# Annotated Walk-Through: Reshaping a Minibinder for a DUF4258 Domain

The target was a DUF4258 domain-containing protein from Cupriavidus, and the binder was a small, 87-residue protein with three helices.

Target sequence: MKIVISPAIAKKLVAKHGGIRDVEIRQAFANRVGQILVDDREEHASDPPTHWFCAKTDTGRMLKIVYVRRDDTIFLKTAYEPALPTVAFYRRMCLAGRS

Starting binder sequence: GEEEELEFESEEEFEEAYDELEFTIHLFKKFMKIEGGEELFTEEEIEEVRRLWRKIRRNKDSLSEEQRRKMREYYRFLVELYRRVEQ

Folding the sequences together gives this model.
Amino acid sequence: MKIVISPAIAKKLVAKHGGIRDVEIRQAFANRVGQILVDDREEHASDPPTHWFCAKTDTGRMLKIVYVRRDDTIFLKTAYEPALPTVAFYRRMCLAGRS
Amino acid sequence: GEEEELEFESEEEFEEAYDELEFTIHLFKKFMKIEGGEELFTEEEIEEVRRLWRKIRRNKDSLSEEQRRKMREYYRFLVELYRRVEQ
């Protein structure tokens, strides 16, 4: 599966406070152990739907990854450090379901 | 630069912050409907979202009229949520 991060998105993510580099995003995809969820907010419905998950980089930095998928290609929409409530939700609901 | 009230380095960074605020409010609402759901969240976690709310509010000129109305609703909700978790 191919991961596409456009130059515009890559530039935005590196430039913000606490910037996020391409390698960190790819590490998060590689390190993912939790479920992938669909963003189910009514106002954010899209075609294709937006997916998200949380995972750590190799240094332990927690990232929320947001993307859409077309065929075999993932198109990154954004990535950022999630707020603590998002992390708490994900740890309880999306990792515990692996048992 | 056209914007001089920046708590955020770009319009995209502001939009992301606003989206995360909406997203976390959405999650809180889902879990307040579940028995024991408030135990998922601590006072510190709620305070982080209240800090995010304040940061966005300080840059309120970047919000649409609809977003400004939603900000007031989110404030009221966070006050209520905090009181429930504090108990």

Every structure and binding outcome described here was computed by a structure prediction model; none was measured.

## The site

The target's surface offered two kinds of chemistry. One part was charged or polar: Lys12, Lys16, His17, Asp40, Arg41 and Lys64. The other was largely nonpolar, formed by Leu84, Pro85, Ala88 and Phe89, with Arg92 at its edge.

The binder met this surface mainly with its first helix. In the starting model, binder Glu16 paired with target Lys16, Asp19 with Arg41, Glu20 with Lys64, and Lys30 with Asp40. Binder Phe23, Leu27, Phe28 and Phe31 supplied nonpolar contacts, and the second helix added more around Leu84 and Pro85.

Each round below applied its substitutions to the working design, meaning the best version so far.

## Round 1: p.Asp19Met, p.Leu40Phe and p.Phe41Leu

In the starting binder, Asp19 on helix 1 formed a salt bridge with target Arg41, and its backbone hydrogen-bonded to the same residue. In the loop after that helix, Leu40 rested against Arg92, and Phe41 against Pro85 and Ala88.

In the computed model, the three substitutions together rendered the binder less sticky toward the target, so the starting design stayed in place. The binder's placement was too uncertain for the new contacts to be read. One likely factor is that methionine, being uncharged, could not replace aspartate's salt bridge with Arg41, but the three effects cannot be separated.

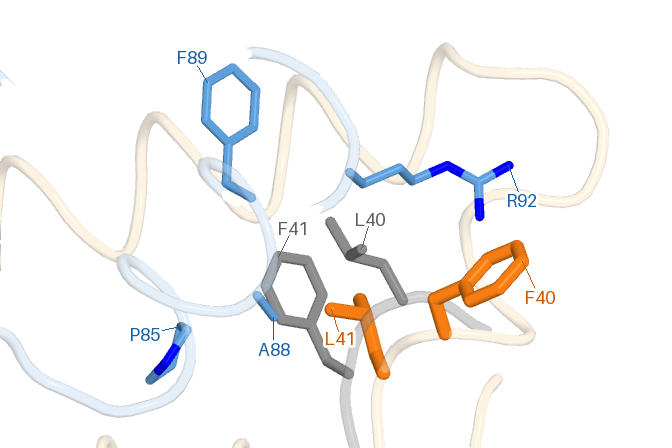
Close-up of p.Leu40Phe and p.Phe41Leu near target Pro85, Ala88, Phe89 and Arg92, with old side chains gray, new ones orange and target residues blue. These views use one predicted model apiece and draw its polar contacts as dashes; a bond that most other predictions lack is treated as absent in the text.

## Round 2: p.Glu9Tyr and p.Glu45Asn

Glu9, in the loop before helix 1, made only slight contact with target Lys16 and His17. Glu45, on helix 2, lay against Leu84 and Pro85.

With p.Glu9Tyr and p.Glu45Asn included, the binder was predicted to outbind the working design, and both were carried forward. Tyr9 now packed against His17, while Asn45 kept Pro85 but let go of Leu84. Elsewhere, binder Glu39 gained a salt bridge with Arg92. Tyrosine's aromatic ring probably suited His17 better than glutamate did, though the pair shares the credit.

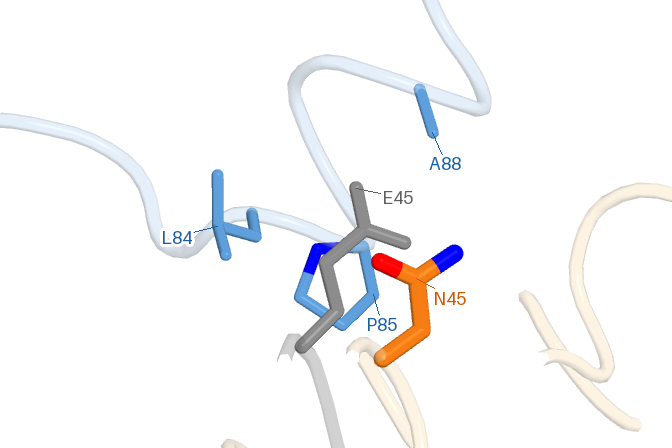
Close-up of p.Glu45Asn near target Leu84, Pro85 and Ala88.

## Round 3: p.Glu13Leu, p.Leu40Phe and p.Asn45Trp

Glu13, on helix 1, packed against target Lys16 and His17 and hydrogen-bonded to the backbone of His17. Leu40 now sat against Ala88, and Asn45 against Pro85.

The three-part change seemed, on the prediction, to hurt, and the working design was left as it was. Leu13 held no steady contact, Phe40 came only marginally near Arg92, and Trp45 moved to Ala88. Tyr9's packing on His17 and Glu39's salt bridge with Arg92 also disappeared. Leucine's side chain cannot hydrogen-bond, which may explain part of the loss around His17.

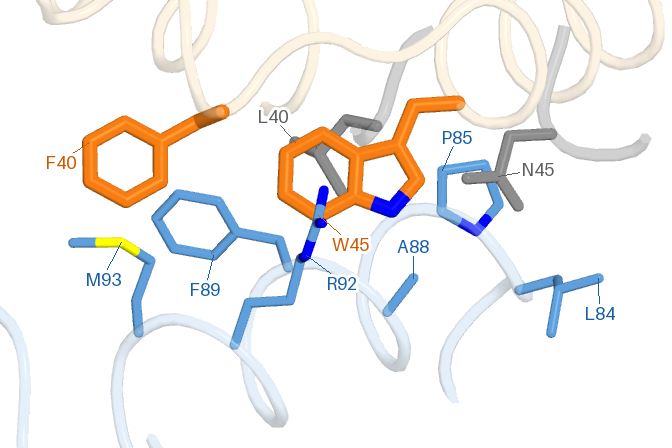
Close-up of p.Asn45Trp and p.Leu40Phe near target Leu84, Pro85, Ala88, Phe89, Arg92 and Met93.

## Round 4: p.Leu27Met and p.Glu39Ala

Leu27, on helix 1, packed against target Thr86 and Phe89. Glu39, in the following loop, held its salt bridge with Arg92.

The binder bearing both substitutions was predicted to engage the target about as tightly as the working design did, and neither was adopted. Met27 kept Phe89 and exchanged Thr86 for Met93, while Ala39 touched nothing steadily. Methionine is also nonpolar, so it plausibly filled leucine's role. Losing the Arg92 salt bridge brought no visible net cost here, although one change could have masked the other.

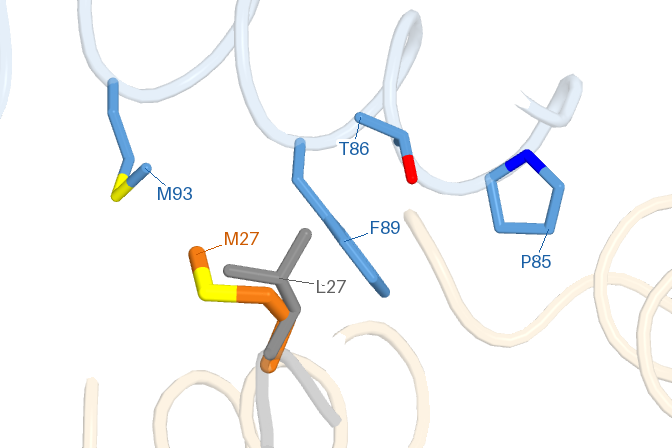
Close-up of p.Leu27Met near target Pro85, Thr86, Phe89 and Met93.

## Round 5: p.Glu12Asp, p.His26Tyr and p.Asp61His

On helix 1, Glu12 packed against target Lys12, while His26 hydrogen-bonded to Asp40 and rested on Asp40 and Arg41. Asp61, on helix 2, had no steady contact with the target.

Predicted effect on affinity of the three together: beneficial. All three joined the working design. Asp12 still packed on Lys12, Tyr26 kept its hydrogen bond to Asp40 and its contact with Arg41, and His61 remained clear of the target. Tyr9 also reached Lys16. These mostly preserved contacts do not explain the gain, nor show which substitution mattered.

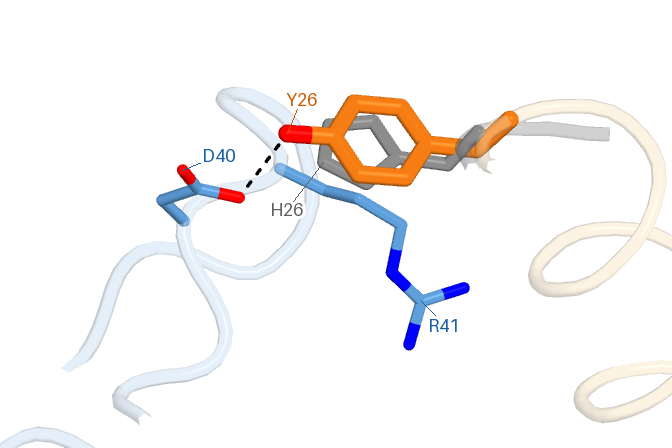
Close-up of p.His26Tyr near target Asp40 and Arg41.

## Round 6: p.Glu20Gln, p.Tyr26Leu and p.Leu40Gln

Glu20 was a busy residue on helix 1. It formed a salt bridge with target Lys64, hydrogen-bonded to Tyr80, Thr86 and the backbone of Ala83, and packed on Tyr80 and Ala83. Tyr26 held Asp40 and Arg41, and Leu40 touched Ala88 and Arg92.

On this prediction, the trio made binding much weaker, so none was kept. Gln20 retained only Tyr80 and the bond to Ala83's backbone, Leu26 lost Asp40, and Gln40 lost Arg92. Neutral glutamine could not form glutamate's salt bridge with Lys64, a likely contributor alongside the other two changes.

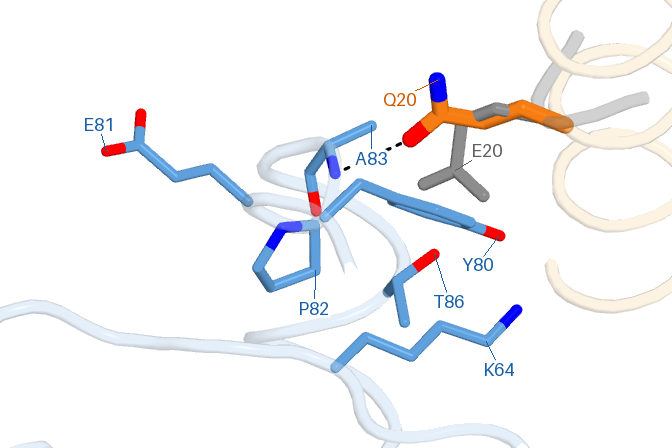
Close-up of p.Glu20Gln near target Lys64, Tyr80, Glu81, Pro82, Ala83 and Thr86.

## Round 7: p.Glu16Asp and p.Tyr26His

Glu16, on helix 1, formed a salt bridge with target Lys16, hydrogen-bonded to Thr78 and packed on Tyr80. Tyr26 again linked the binder to Asp40 and Arg41.

In the computed model, this pair rendered the binder neither noticeably more nor less sticky toward the target, and the working design did not change. Asp16 kept all of glutamate's contacts and also packed on Thr78. His26 kept the hydrogen bond to Asp40. Because aspartate carries the same charge as glutamate, and histidine can hydrogen-bond as tyrosine does, the near-tie is plausible.

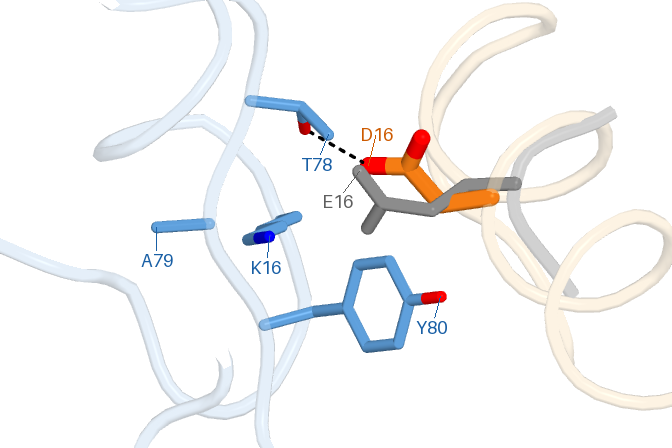
Close-up of p.Glu16Asp near target Lys16, Thr78, Ala79 and Tyr80.

## Round 8: p.Glu39Leu and p.Glu44Leu

Glu39 formed its salt bridge with target Arg92 from the loop, and Glu44, at the start of helix 2, packed on Leu84.

With both leucines included, the binder was predicted to underperform the working design by a wide margin, and both were dropped. Leu39 had only a trace of contact with Arg92, while Leu44 still packed on Leu84. Farther away, hydrogen bonds to His17 from Leu6's backbone and from Glu13 were lost. Leucine cannot pair with arginine's charge, but Ala39 had lost the same salt bridge without a net penalty, so the contacts leave the size of this drop unexplained.

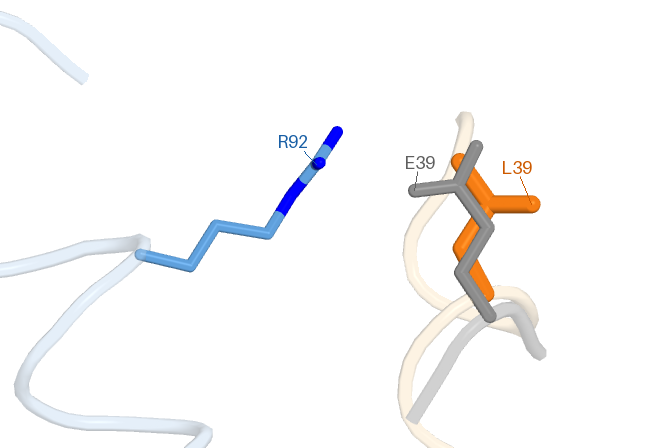
Close-up of p.Glu39Leu near target Arg92.

## Round 9: p.Glu20Phe and p.Phe28Val

Glu20 still held its network around target Lys64, Tyr80, Ala83 and Thr86. Phe28, also on helix 1, packed on Pro85.

The combined change seemed, on the prediction, to hurt, and the working design stood. Phe20 packed on Tyr80, Pro82 and Ala83 but lost the salt bridge and every hydrogen bond. Val28 kept its contact with Pro85. Phenylalanine's added nonpolar contact probably did not make up for the lost charge and polarity, though Val28 may have contributed.

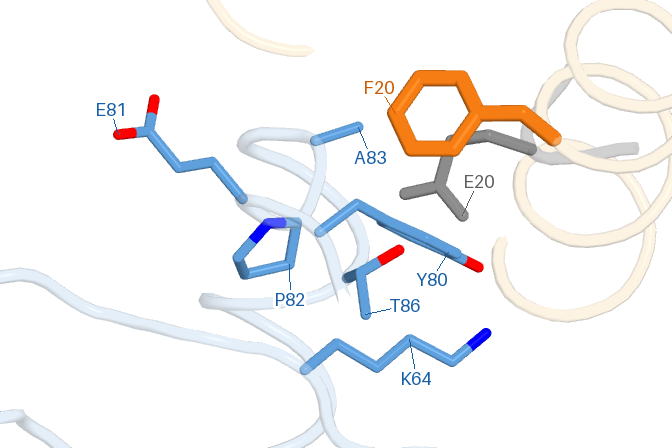
Close-up of p.Glu20Phe near target Lys64, Tyr80, Glu81, Pro82, Ala83 and Thr86.

## Round 10: p.Tyr9Met, p.Glu20Asn and p.Glu48Met

Tyr9 packed on target Lys16 and His17 and hydrogen-bonded to His17. Glu20 held its usual network. Glu48, on helix 2, packed on Ala83 and Leu84 and hydrogen-bonded to Leu84's backbone.

The binder bearing all three was predicted to engage the target far less tightly than the working design did, and none was retained. Met9 made no steady contact, Asn20 kept only its packing on Tyr80, and Met48 kept only Leu84. All three replacements gave up hydrogen bonds, and asparagine also lacked the charge to pair with Lys64; their shares in the drop cannot be divided.

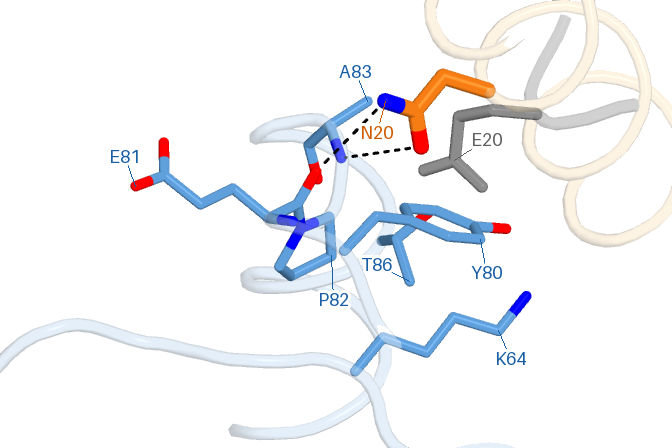
Close-up of p.Glu20Asn near target Lys64, Tyr80, Glu81, Pro82, Ala83 and Thr86.

## Round 11: p.Glu13Gln, p.Phe31Met and p.Glu44Gln

Glu13 packed on target Lys16 and His17 and hydrogen-bonded to both the side chain and backbone of His17. Phe31, on helix 1, packed on Phe89, and Glu44 on Leu84.

Predicted effect on affinity of the trio: strongly detrimental. The working design was kept. Gln13 only grazed His17, and Gln44 lost Leu84, whereas Met31 held Phe89 and added Met93. Glutamine lacks glutamate's negative charge, which probably suited the neighborhood of Lys16, but the other changes may also have mattered.

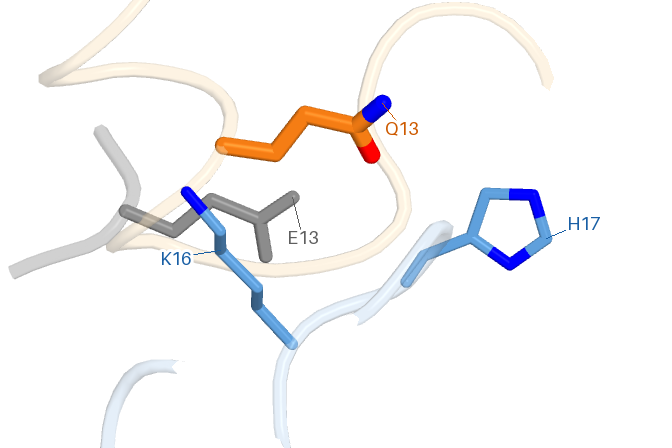
Close-up of p.Glu13Gln near target Lys16 and His17.

## Round 12: p.Tyr9Leu and p.Ile34Val

Tyr9 held target Lys16 and His17, while Ile34, in the loop after helix 1, packed on Met93.

On this prediction, the two substitutions made binding weaker, and the working design remained unchanged. Neither Leu9 nor Val34 made steady contact with the target. Leucine has neither an aromatic ring nor a hydrogen-bonding side chain to offer His17, a plausible part of the loss, though the smaller Val34 may have shared in it.

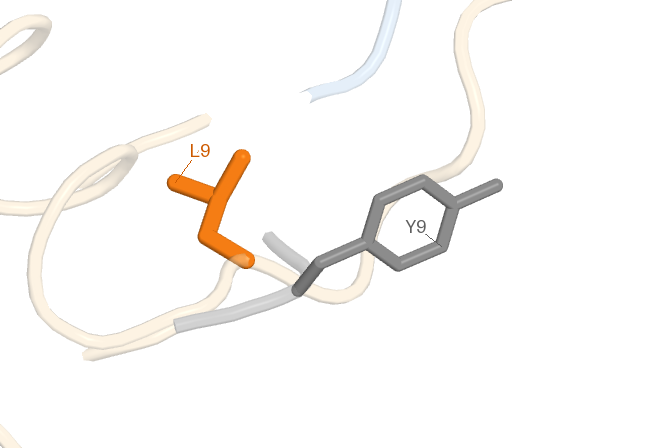
Close-up of p.Tyr9Leu, with the old binder laid onto the new pose and no target residue close enough to be drawn.

## Round 13: p.Glu7Lys

Glu7, in the loop before helix 1, hydrogen-bonded to target His17 through its backbone, not its side chain.

In the computed model, this single substitution rendered the binder much less sticky toward the target, and it was not kept. Lys7 had no steady contact, and the neighboring backbone bond from Leu6 to His17 vanished too. A likely reason is that lysine brought positive charge toward a region already containing target Lys16.

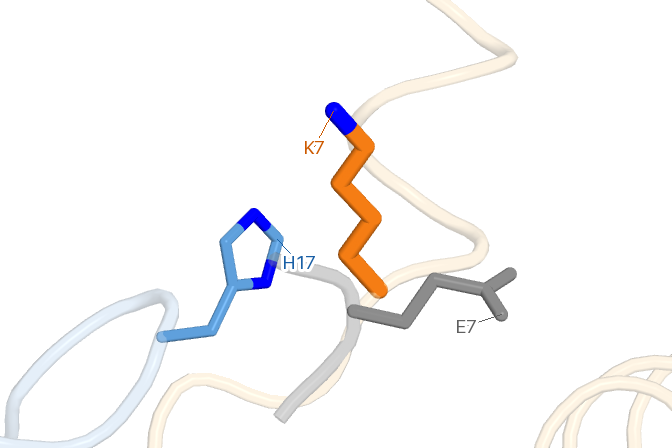
Close-up of p.Glu7Lys near target His17.

## Round 14: p.Glu48Asn

Glu48 packed on target Ala83 and Leu84 and hydrogen-bonded to Leu84's backbone.

With p.Glu48Asn included, the binder was predicted to outbind the working design, and the substitution was carried forward. Asn48 preserved the hydrogen bond and the packing on Leu84 but gave up Ala83. The contact changes alone do not account for the gain. Perhaps a neutral polar side chain suited this largely nonpolar patch better than a charged one.

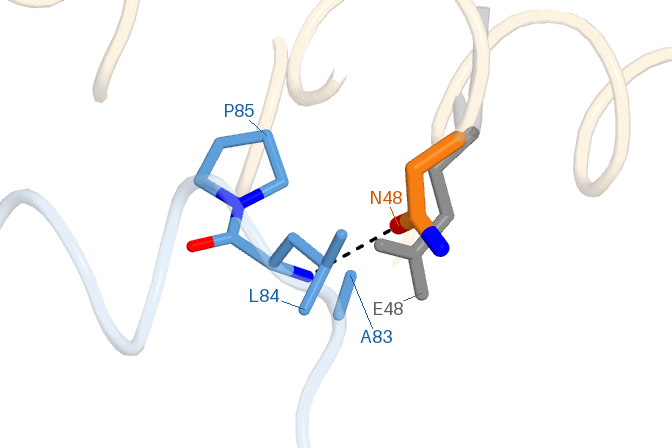
Close-up of p.Glu48Asn near target Ala83, Leu84 and Pro85.

## Round 15: p.Glu13Lys and p.Glu22Asp

Glu13 retained its contacts with target Lys16 and His17. Glu22, on helix 1, came only lightly near Arg41 and His44.

The paired change seemed, on the prediction, to hurt badly, so neither substitution entered the working design. Lys13 had no steady contact, and the backbone bonds from Leu6 and Glu7 to His17 were lost. Asp22 did gain a salt bridge with Arg41, which evidently did not offset the rest. Repulsion between Lys13 and target Lys16 is a likely factor.

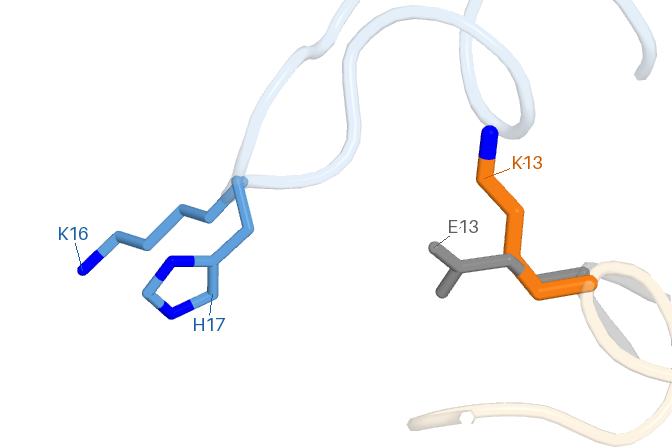
Close-up of p.Glu13Lys near target Lys16 and His17.

## Round 16: p.Tyr26Glu

Tyr26 hydrogen-bonded to target Asp40 and packed on Arg41.

The binder bearing p.Tyr26Glu was predicted to engage the target less tightly than the working design did, and Tyr26 was kept. Glu26 made no steady contact with the target. Its negative charge was probably repelled by that of Asp40.

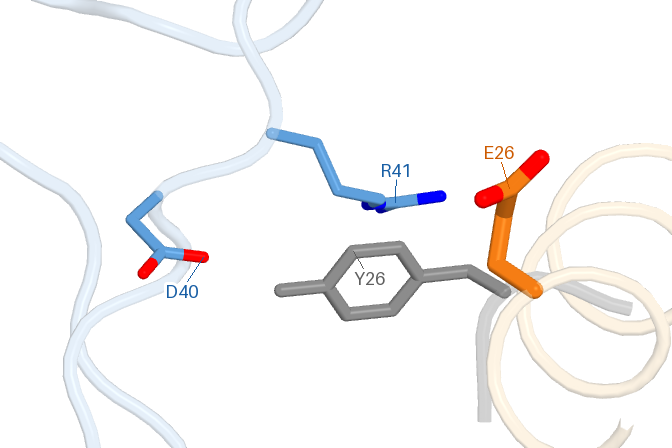
Close-up of p.Tyr26Glu near target Asp40 and Arg41.

## The final design

The best design overall was the one reached in round 14. It carried p.Glu9Tyr, p.Glu12Asp, p.His26Tyr, p.Glu45Asn, p.Glu48Asn and p.Asp61His, and was predicted to bind far better than the start.

Final binder sequence: GEEEELEFYSEDEFEEAYDELEFTIYLFKKFMKIEGGEELFTEENIENVRRLWRKIRRNKHSLSEEQRRKMREYYRFLVELYRRVEQ

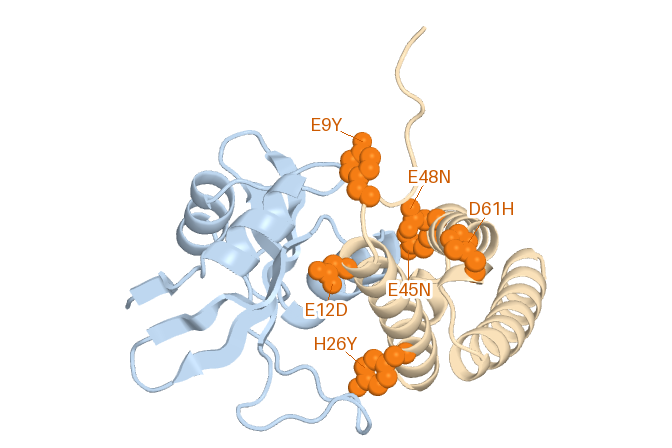
The whole final complex, with the target pale blue, the binder pale orange and the side chains that differ from the start shown as orange spheres.

## What this target wants from a binder

Around target Lys16 and His17, the predictions favored acidic Glu13 and aromatic Tyr9. Leucine, glutamine and lysine at position 13 all accompanied weaker predictions, as did methionine and leucine at position 9, though always alongside other substitutions. Position 16 apparently accepted either acid. Lysine at position 7 was clearly disfavored on its own, so added positive charge is best avoided here.

At the center, Glu20 joined target Lys64 to Tyr80, Ala83 and Thr86. Glutamine, asparagine and phenylalanine there all appeared in weaker combinations, which favors keeping the full-length acid. Asp19 opposite Arg41 also looked worth keeping, on thinner evidence.

Facing target Asp40, position 26 favored a side chain that can hydrogen-bond without negative charge. Tyrosine and histidine seemed similar, glutamate alone was worse, and leucine appeared only in a much weaker trio.

Along Leu84, Pro85 and Phe89, the predictions favored nonpolar side chains from helix 1, at positions 27, 28 and 31, with small polar ones from helix 2. Asn48 was supported on its own; Asn45 was supported only together with Tyr9. Leu27 could apparently become methionine.

Some questions stayed open. The salt bridge between Glu39 and target Arg92 had no settled value, and the separate contributions of Asp12 and His61 were never isolated.